# Shaping a minibinder against ChaB

A tryptophan sits on a loop near the start of the cation transport regulator ChaB, from Alphaproteobacteria. It borders a largely helical site that mixes aromatic and charged side chains, and this site is the target for a 93-residue minibinder.

The target sequence, possibly one domain of the protein: MSDHQTTAWKTPDADIELFATGLYRARGASAKEMAMARARTYKEVGDREGHRVWRAVADRVDKAHKRAN

The starting binder: MPKLSPKVREVLERFLNFAKVFLPDPDDYNSVRAYYSPEKDGLYIYVGDGKKFPLRYYISREQLADDDDDASELLYKRLKKRFVEVFVKALAQ

A model of the two together, with the target as the first chain:
Amino acid sequence: MSDHQTTAWKTPDADIELFATGLYRARGASAKEMAMARARTYKEVGDREGHRVWRAVADRVDKAHKRAN
Amino acid sequence: MPKLSPKVREVLERFLNFAKVFLPDPDDYNSVRAYYSPEKDGLYIYVGDGKKFPLRYYISREQLADDDDDASELLYKRLKKRFVEVFVKALAQ
């Protein structure tokens, strides 16, 4: 699955939120950089959906962190 | 492996697509694995990092054949919930 996705699969926003919440709970302040690193990995292999999802996770954990701090 | 109902097949496909994006290690296909156990007469789905088998989901032959919409959607929700729990625990280590 390293190739560009040709399927219609789109990760639901609810699942992105679920993972962002879990990642921030697990990693706190470092959650954003971890999510961005994963987004870069998916971009490098041409997986547009993975890239989109991890950018969205990074944004959500960043907002959660700023609210808590 | 026993015959999967169309609804269960669709749910397992959705779960695999979900799991590919959220693997604890993006390069480790062994984080999500499946095998059929003749002894237990059901399917095991393993979720965890590639270093060990921390958790598994058992799906009976009867559940695999169940073509009810509500049953298949519950299976999907349980698989996702369990995957997220494993994912969070793995990242906390």

Every structure here, and every statement about binding, comes from computation rather than experiment.

At the outset, the binder's first helix lies against that tryptophan, the target's Trp9. The following loop meets the target's Arg38, Tyr42 and Trp54, while the binder's third helix covers the target's Phe19. Each step alters the current lead, the best binder so far, and is compared with it.

## 1. What does alanine in place of Arg82 do?

Predicted binding is unchanged. Neither side chain at this position on the binder's third helix makes lasting contact with the target, and the starting design stays the lead.

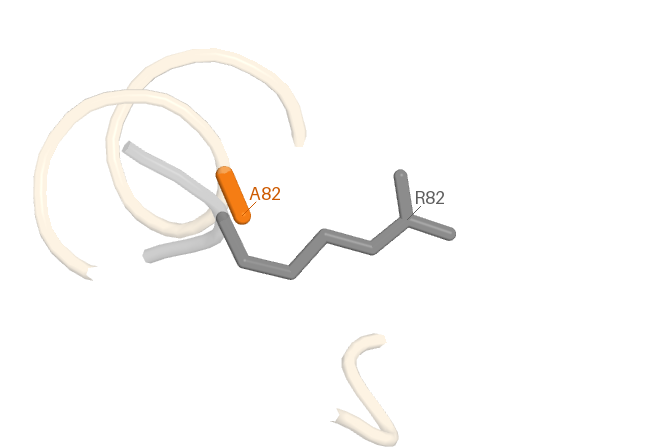
Alanine replaces Arg82, with the old side chain gray and the new one orange; target residues, blue in close-ups, are too distant to appear. Dashes in these pictures mark polar contacts in a single prediction; the discussion ignores those that don't recur across predictions.

## 2. How about aspartate in place of Arg33?

The predicted effect is neutral, so the change is left behind. This strand position stays clear of the target with either charge, although the binder's Lys20 loses its backbone hydrogen bond to the target's Tyr42.

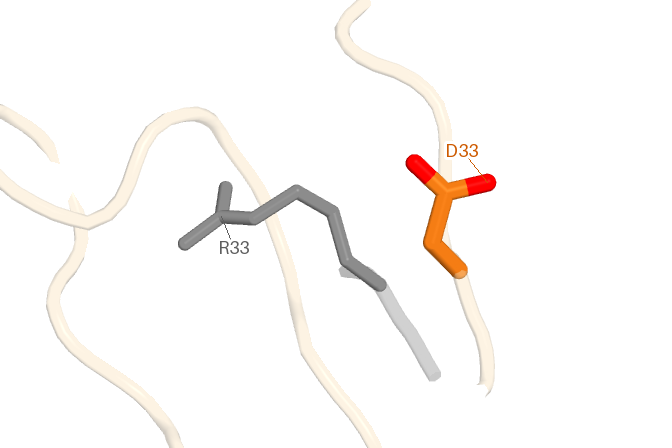
Aspartate replaces Arg33, with the old binder overlaid on the new pose and no target residue near enough to draw.

## 3. What follows from glutamate in place of Val21?

A predicted loss, and the current lead stands. Valine, on the first helix, touches the target's Val53 and forms backbone hydrogen bonds with its Tyr42 and Trp54. The variant cannot be placed reliably, perhaps because the target's nearby Asp47 and Glu49 repel another acid.

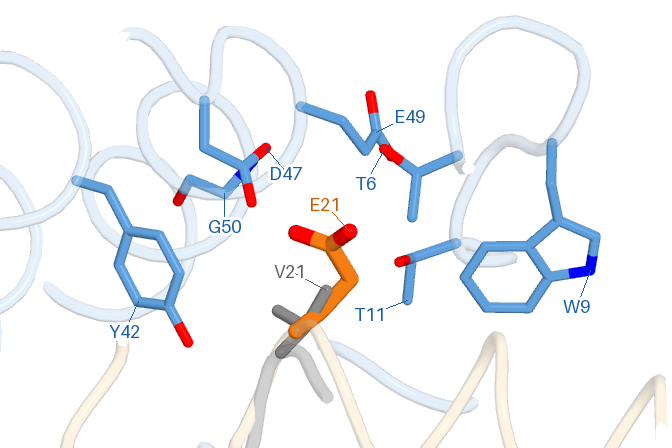
Glutamate replaces Val21, near the target's Tyr42, Asp47 and Glu49.

## 4. What does arginine in place of Asp27 do?

Predicted binding is improved, and this becomes the current lead. The binder's loop aspartate has no stable partner, whereas arginine reaches the target's Thr41 and forms a salt bridge with its Glu44. A long, positive side chain seems to suit this acidic edge. The binder's Leu23 also gains a backbone hydrogen bond to the target's Tyr42.

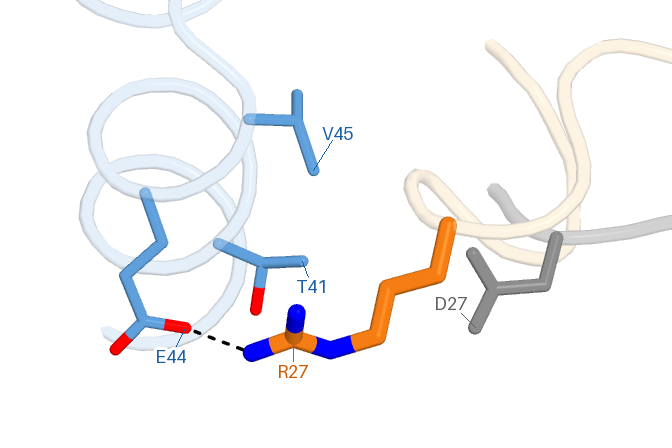
Arginine replaces Asp27, beside the target's Thr41, Glu44 and Val45.

## 5. What about glutamine in place of Arg14, isoleucine in place of Leu23 and phenylalanine in place of Pro26?

The predicted effect is strongly negative, and all three are dropped. Glutamine still touches the target's Trp9, but isoleucine lacks leucine's backbone bond to the target's Arg38, and phenylalanine gives up proline's contacts with Thr41 and Tyr42. The binder's Arg27 loses its partners too. The loop appears disturbed, though no single change can be blamed.

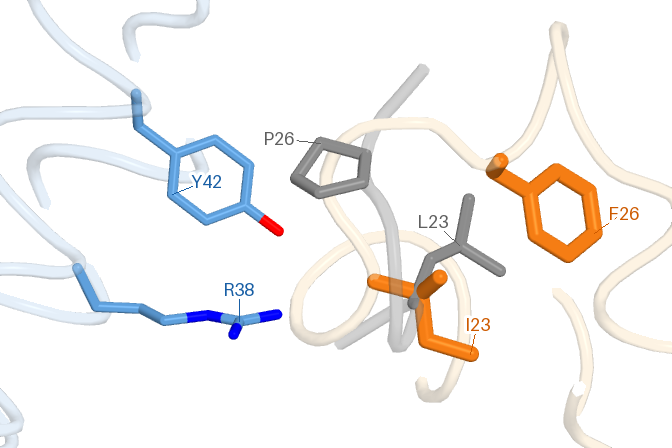
Phenylalanine replaces Pro26 and isoleucine replaces Leu23 near the target's Arg38 and Tyr42, with the old binder overlaid on the new pose.

## 6. How does tryptophan in place of Tyr76 fare?

Predicted binding stays about level, and the current lead is kept. This third-helix tyrosine only grazes the target's Trp9, and the larger ring finds no lasting contact.

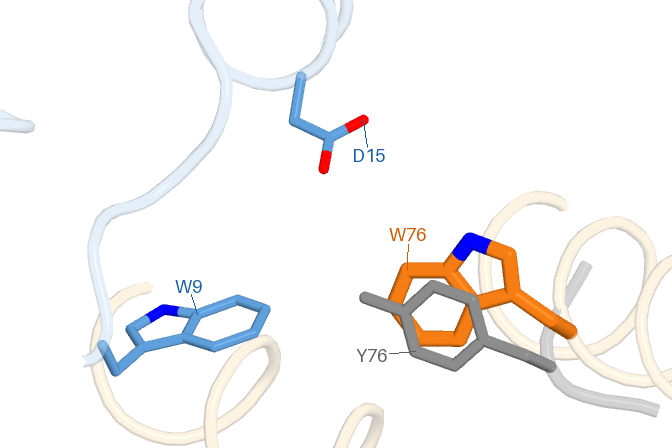
Tryptophan replaces Tyr76, near the target's Trp9 and Asp15.

## 7. What comes of phenylalanine in place of Lys20, alanine in place of Val21 and histidine in place of Phe22?

A large predicted loss, so none is retained. In the current lead, all three positions meet the target, with Phe22 nestled among its Thr11, Phe19, Val53 and Trp54. The variant has no dependable binding arrangement. Less hydrophobic filling is a plausible cause, but the changes are not separated.

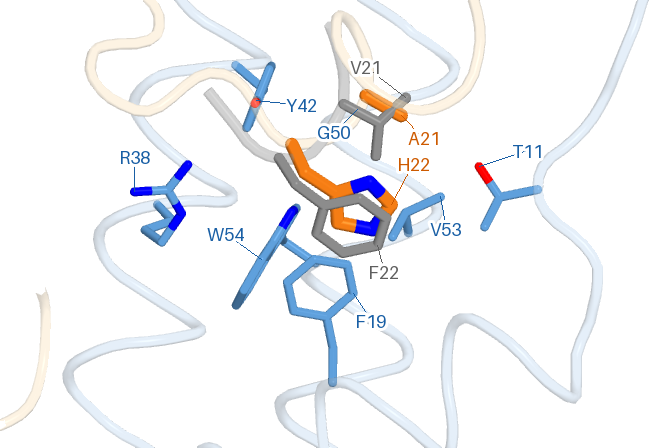
Histidine replaces Phe22 and alanine replaces Val21, near the target's Phe19, Tyr42, Val53 and Trp54.

## 8. What does glutamate in place of Pro26 do?

It is expected to hurt badly and is discarded. Proline rests against the target's Thr41 and Tyr42; with glutamate, the binder's placement becomes uncertain. Proline's compact ring probably both fits this surface and stiffens the loop.

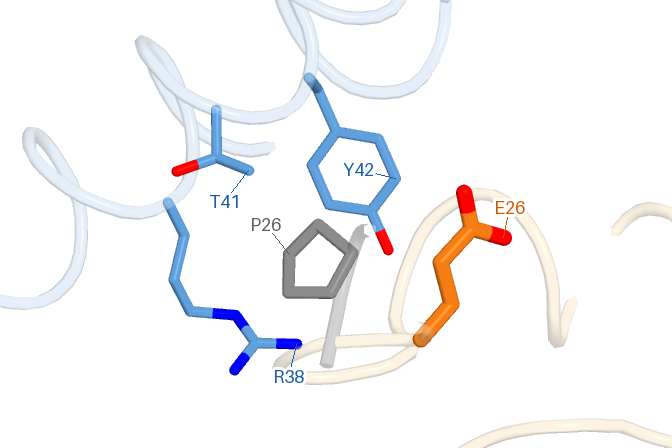
Glutamate replaces Pro26, overlaid on the earlier pose beside the target's Arg38, Thr41 and Tyr42.

## 9. How about arginine in place of Val21?

The predicted effect is positive, giving a new lead. Arginine keeps valine's backbone bonds and its contact with the target's Val53, while adding contacts with Trp9 and Glu49 and a salt bridge to Asp47. Set beside glutamate in step 3, this suggests that the acidic patch favors positive charge.

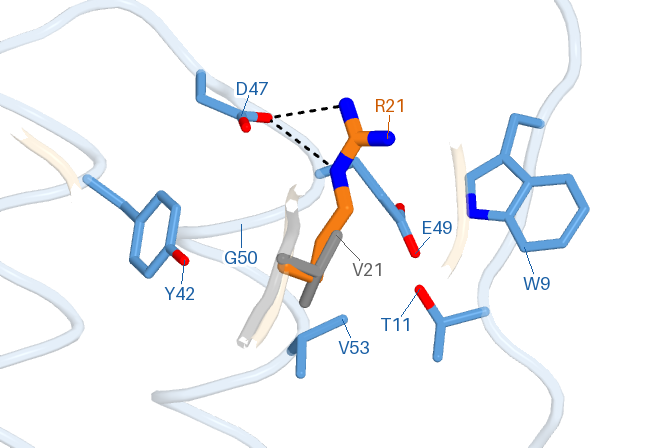
Arginine replaces Val21, among the target's Trp9, Asp47, Glu49 and Val53.

## 10. What about tyrosine in place of Phe18, glutamate in place of Phe22 and methionine in place of Leu23?

Predicted binding is sharply reduced, and the current lead holds. The binder's Phe18 normally meets the target's Trp9, Asp15 and Phe19, next to the hydrophobic cluster around its own Phe22. The variant yields no trustworthy complex. Burying glutamate there is probably costly, though the other changes may contribute.

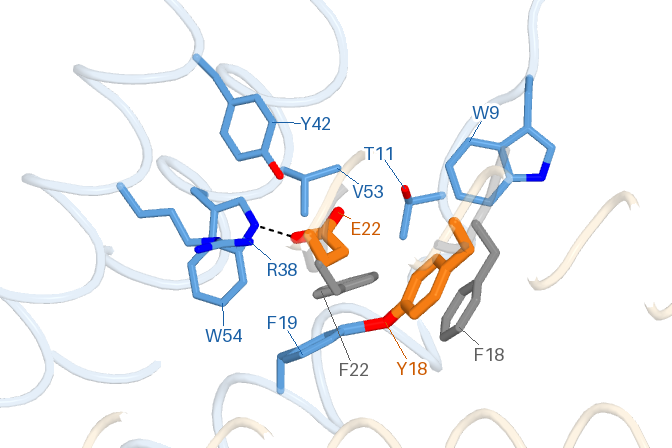
Glutamate replaces Phe22 and tyrosine replaces Phe18, near the target's Trp9, Phe19 and Trp54.

## 11. And tryptophan in place of Phe18, leucine in place of Phe22 and tyrosine in place of Leu23?

Together they are expected to hurt greatly, and they are set aside. These side chains remain largely hydrophobic, yet the binder again has no reliable placement. Shape may therefore matter as well as greasiness somewhere in this trio.

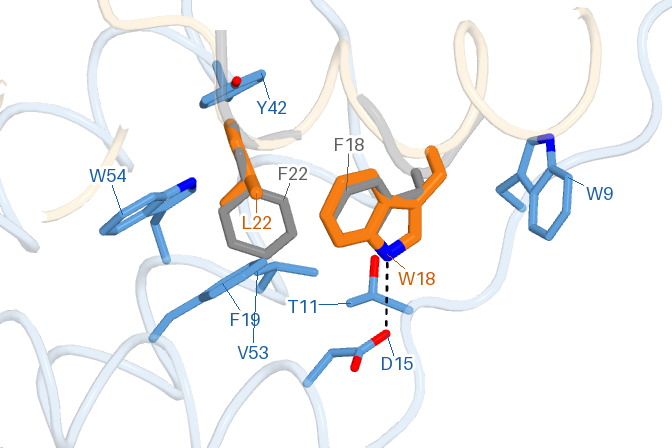
Leucine replaces Phe22 and tryptophan replaces Phe18, near the target's Trp9, Phe19 and Trp54.

## 12. What do isoleucine in place of Val84 and methionine in place of Val88 do?

They bring a predicted gain, and both enter the current lead. On the third helix, isoleucine keeps valine's contacts with the target's Leu18 and Phe19. Methionine reaches the target's Phe19 and Gly22, where the lead's valine has no steady contact. Larger nonpolar side chains probably cover this face more fully, though the credit belongs to the pair.

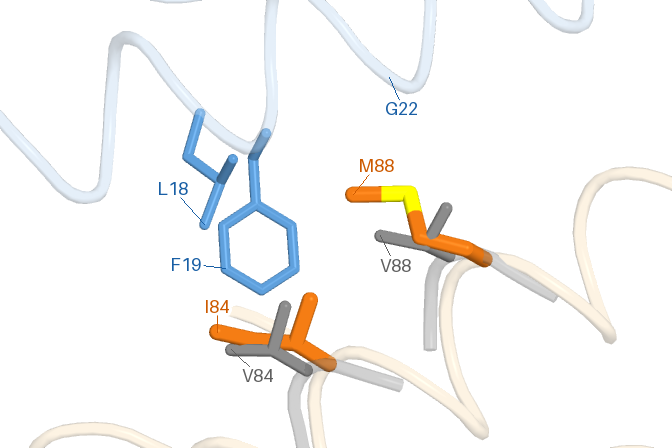
Isoleucine replaces Val84 and methionine replaces Val88, facing the target's Leu18, Phe19 and Gly22.

## 13. What follows from glycine in place of Phe18 and asparagine in place of Arg27?

The predicted effect is heavily negative, so neither is kept. Glycine only brushes the target's Trp9 and leaves its Asp15 and Phe19, while asparagine gives up Thr41 and the Glu44 salt bridge. The binder's Arg21 also slips from the target's Trp9 and Val53. Either change could be responsible.

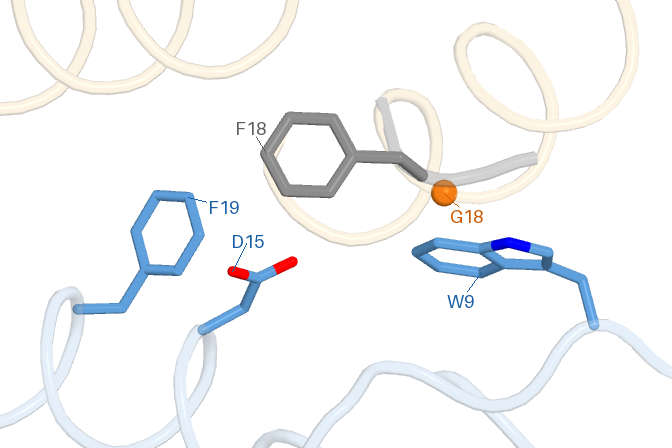
Glycine replaces Phe18, near the target's Trp9, Asp15 and Phe19.

## 14. How does leucine in place of Lys80 fare?

Predicted binding is reduced, and lysine stays. This third-helix position trades a salt bridge with the target's Asp15 for contact with its Leu18. The binder's Arg14 and Tyr76 take up Asp15, but its Phe18 and Arg21 lose the target's Trp9, and its Phe22 loses Thr11. Lysine may help keep the surrounding interface aligned.

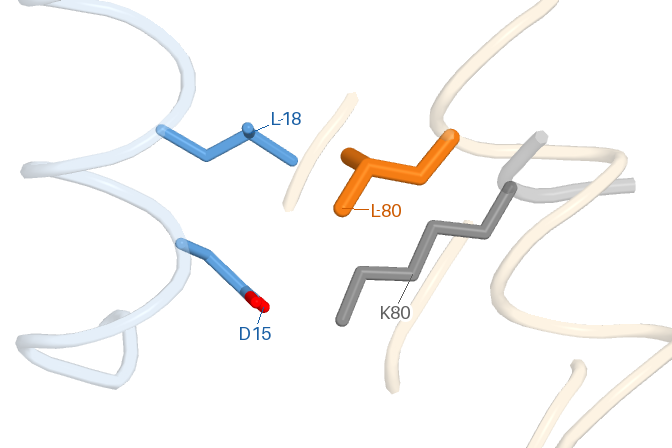
Leucine replaces Lys80, beside the target's Asp15 and Leu18.

## 15. What does lysine in place of Arg27 do?

Predicted binding is essentially unchanged, and arginine remains. Lysine still touches the target's Thr41 but lacks the salt bridge to Glu44. That bridge thus seems dispensable, and length or general positive charge may be enough.

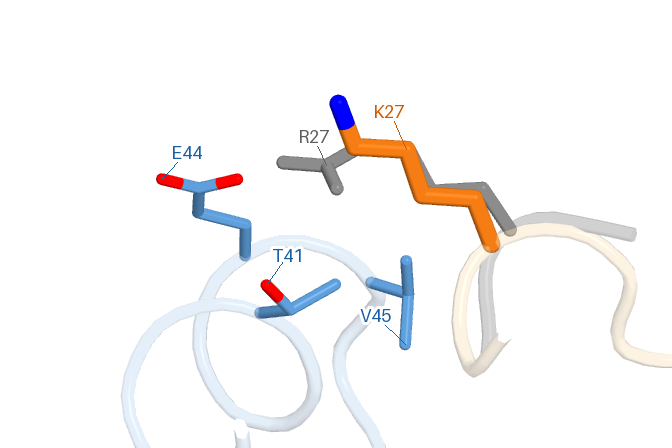
Lysine replaces Arg27, beside the target's Thr41, Glu44 and Val45.

## 16. How about phenylalanine in place of Tyr76?

There is no clear predicted gain or loss, and the current lead carries on. Removing the hydroxyl costs a glancing contact with the target's Trp9. As in step 6, the choice of ring seems to matter little.

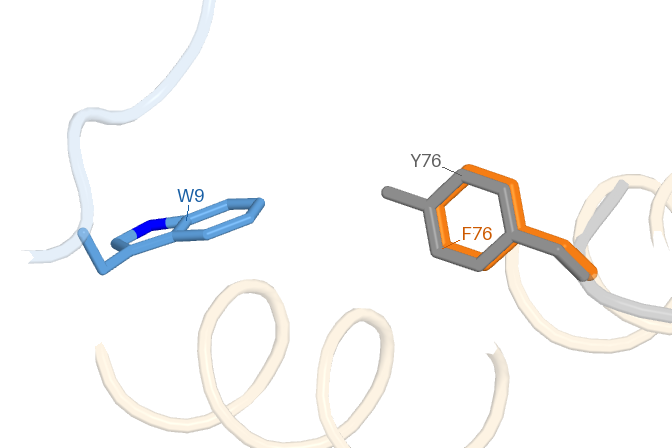
Phenylalanine replaces Tyr76, near the target's Trp9.

## 17. What comes of arginine in place of Phe22?

A steep predicted loss, and phenylalanine is retained. Without its ring against the target's Thr11, Phe19, Val53 and Trp54, the binder has no convincing placement. This change stands alone, so it points directly to position 22, where the hydrophobic surroundings probably accommodate a charge poorly.

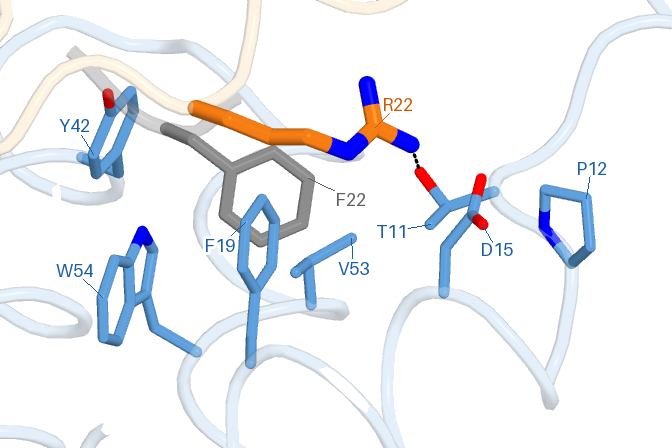
Arginine replaces Phe22, among the target's Thr11, Phe19, Val53 and Trp54.

## 18. What about tyrosine in place of Lys20, phenylalanine in place of Ala34 and glutamate in place of Pro38?

The combination is expected to help and becomes the current lead. Tyrosine keeps the backbone bond to the target's Tyr42, while binder positions 34 and 38 have no steady target contact before or after. The binder's Pro26 gains contact with the target's Arg38, but its Phe22 loses a backbone bond to Tyr42. These contacts do not explain the gain.

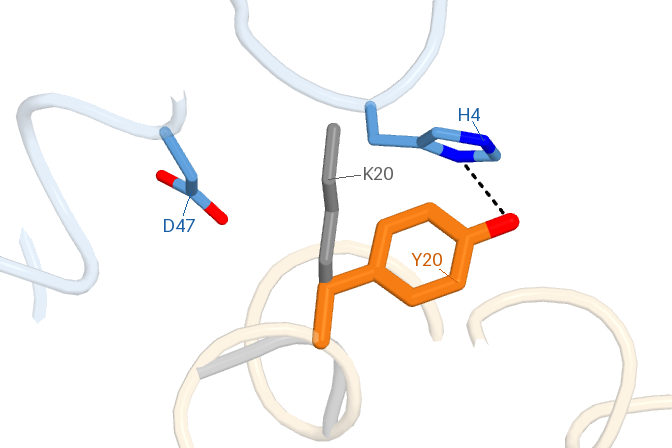
Tyrosine replaces Lys20, near the target's His4 and Asp47.

## 19. What does arginine in place of Leu23 do?

Predicted binding is greatly reduced, and leucine stays. Arginine preserves the backbone bonds to the target's Arg38 and Tyr42, leans on Tyr42 and adds a salt bridge with Asp47. However, the binder's Tyr29 loses its hydrogen bond to that aspartate. Competition for Asp47 may contribute, but the contacts hardly account for so large a drop.

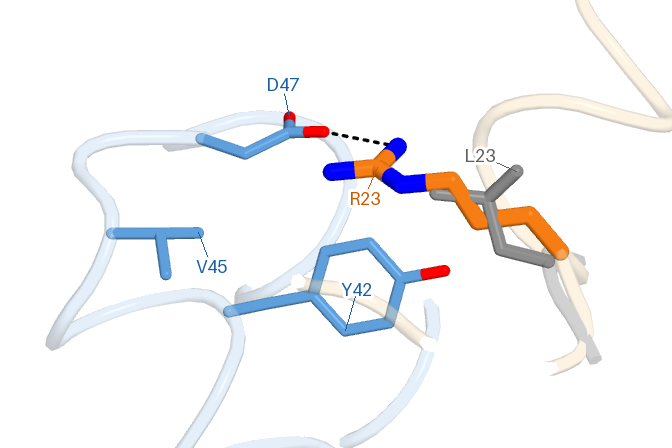
Arginine replaces Leu23, near the target's Tyr42, Val45 and Asp47.

## What this target wants

The best design is the one from step 18, with a confidently modelled interface and far better predicted binding than the start. It carries Tyr20, Arg21, Arg27, Phe34, Glu38, Ile84 and Met88.

Its sequence: MPKLSPKVREVLERFLNFAYRFLPDPRDYNSVRFYYSEEKDGLYIYVGDGKKFPLRYYISREQLADDDDDASELLYKRLKKRFIEVFMKALAQ

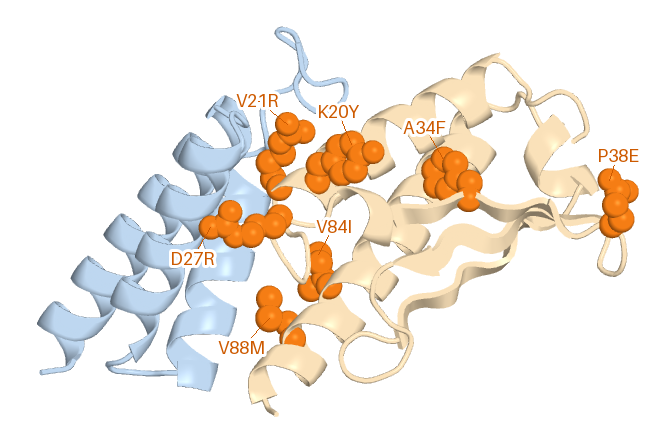
The final complex, with the target pale blue, the binder pale orange and side chains that differ from the start as orange spheres.

The predictions favor a hydrophobic center. The binder's Phe22 sits against the target's Phe19, Val53 and Trp54, with its Phe18 alongside. On the third helix, Phe83, Ile84, Phe87 and Met88 cover the target's Phe19, and the larger pair at 84 and 88 is preferred to two valines.

Around that center, they favor positive side chains facing the target's acids: arginine at 21 for Asp47, arginine or lysine at 27 near Glu44, and lysine at 80 for Asp15. The binder's loop does best with Leu23 and Pro26, which hold it against the target's Arg38 and Tyr42. Binder positions 33, 76 and 82 tolerate the changes tried.

The predictions argue against glutamate at 21 or 26, arginine at 22 or 23, and leucine at 80. Even beside this target's acidic patches, an added salt bridge does not guarantee better predicted binding.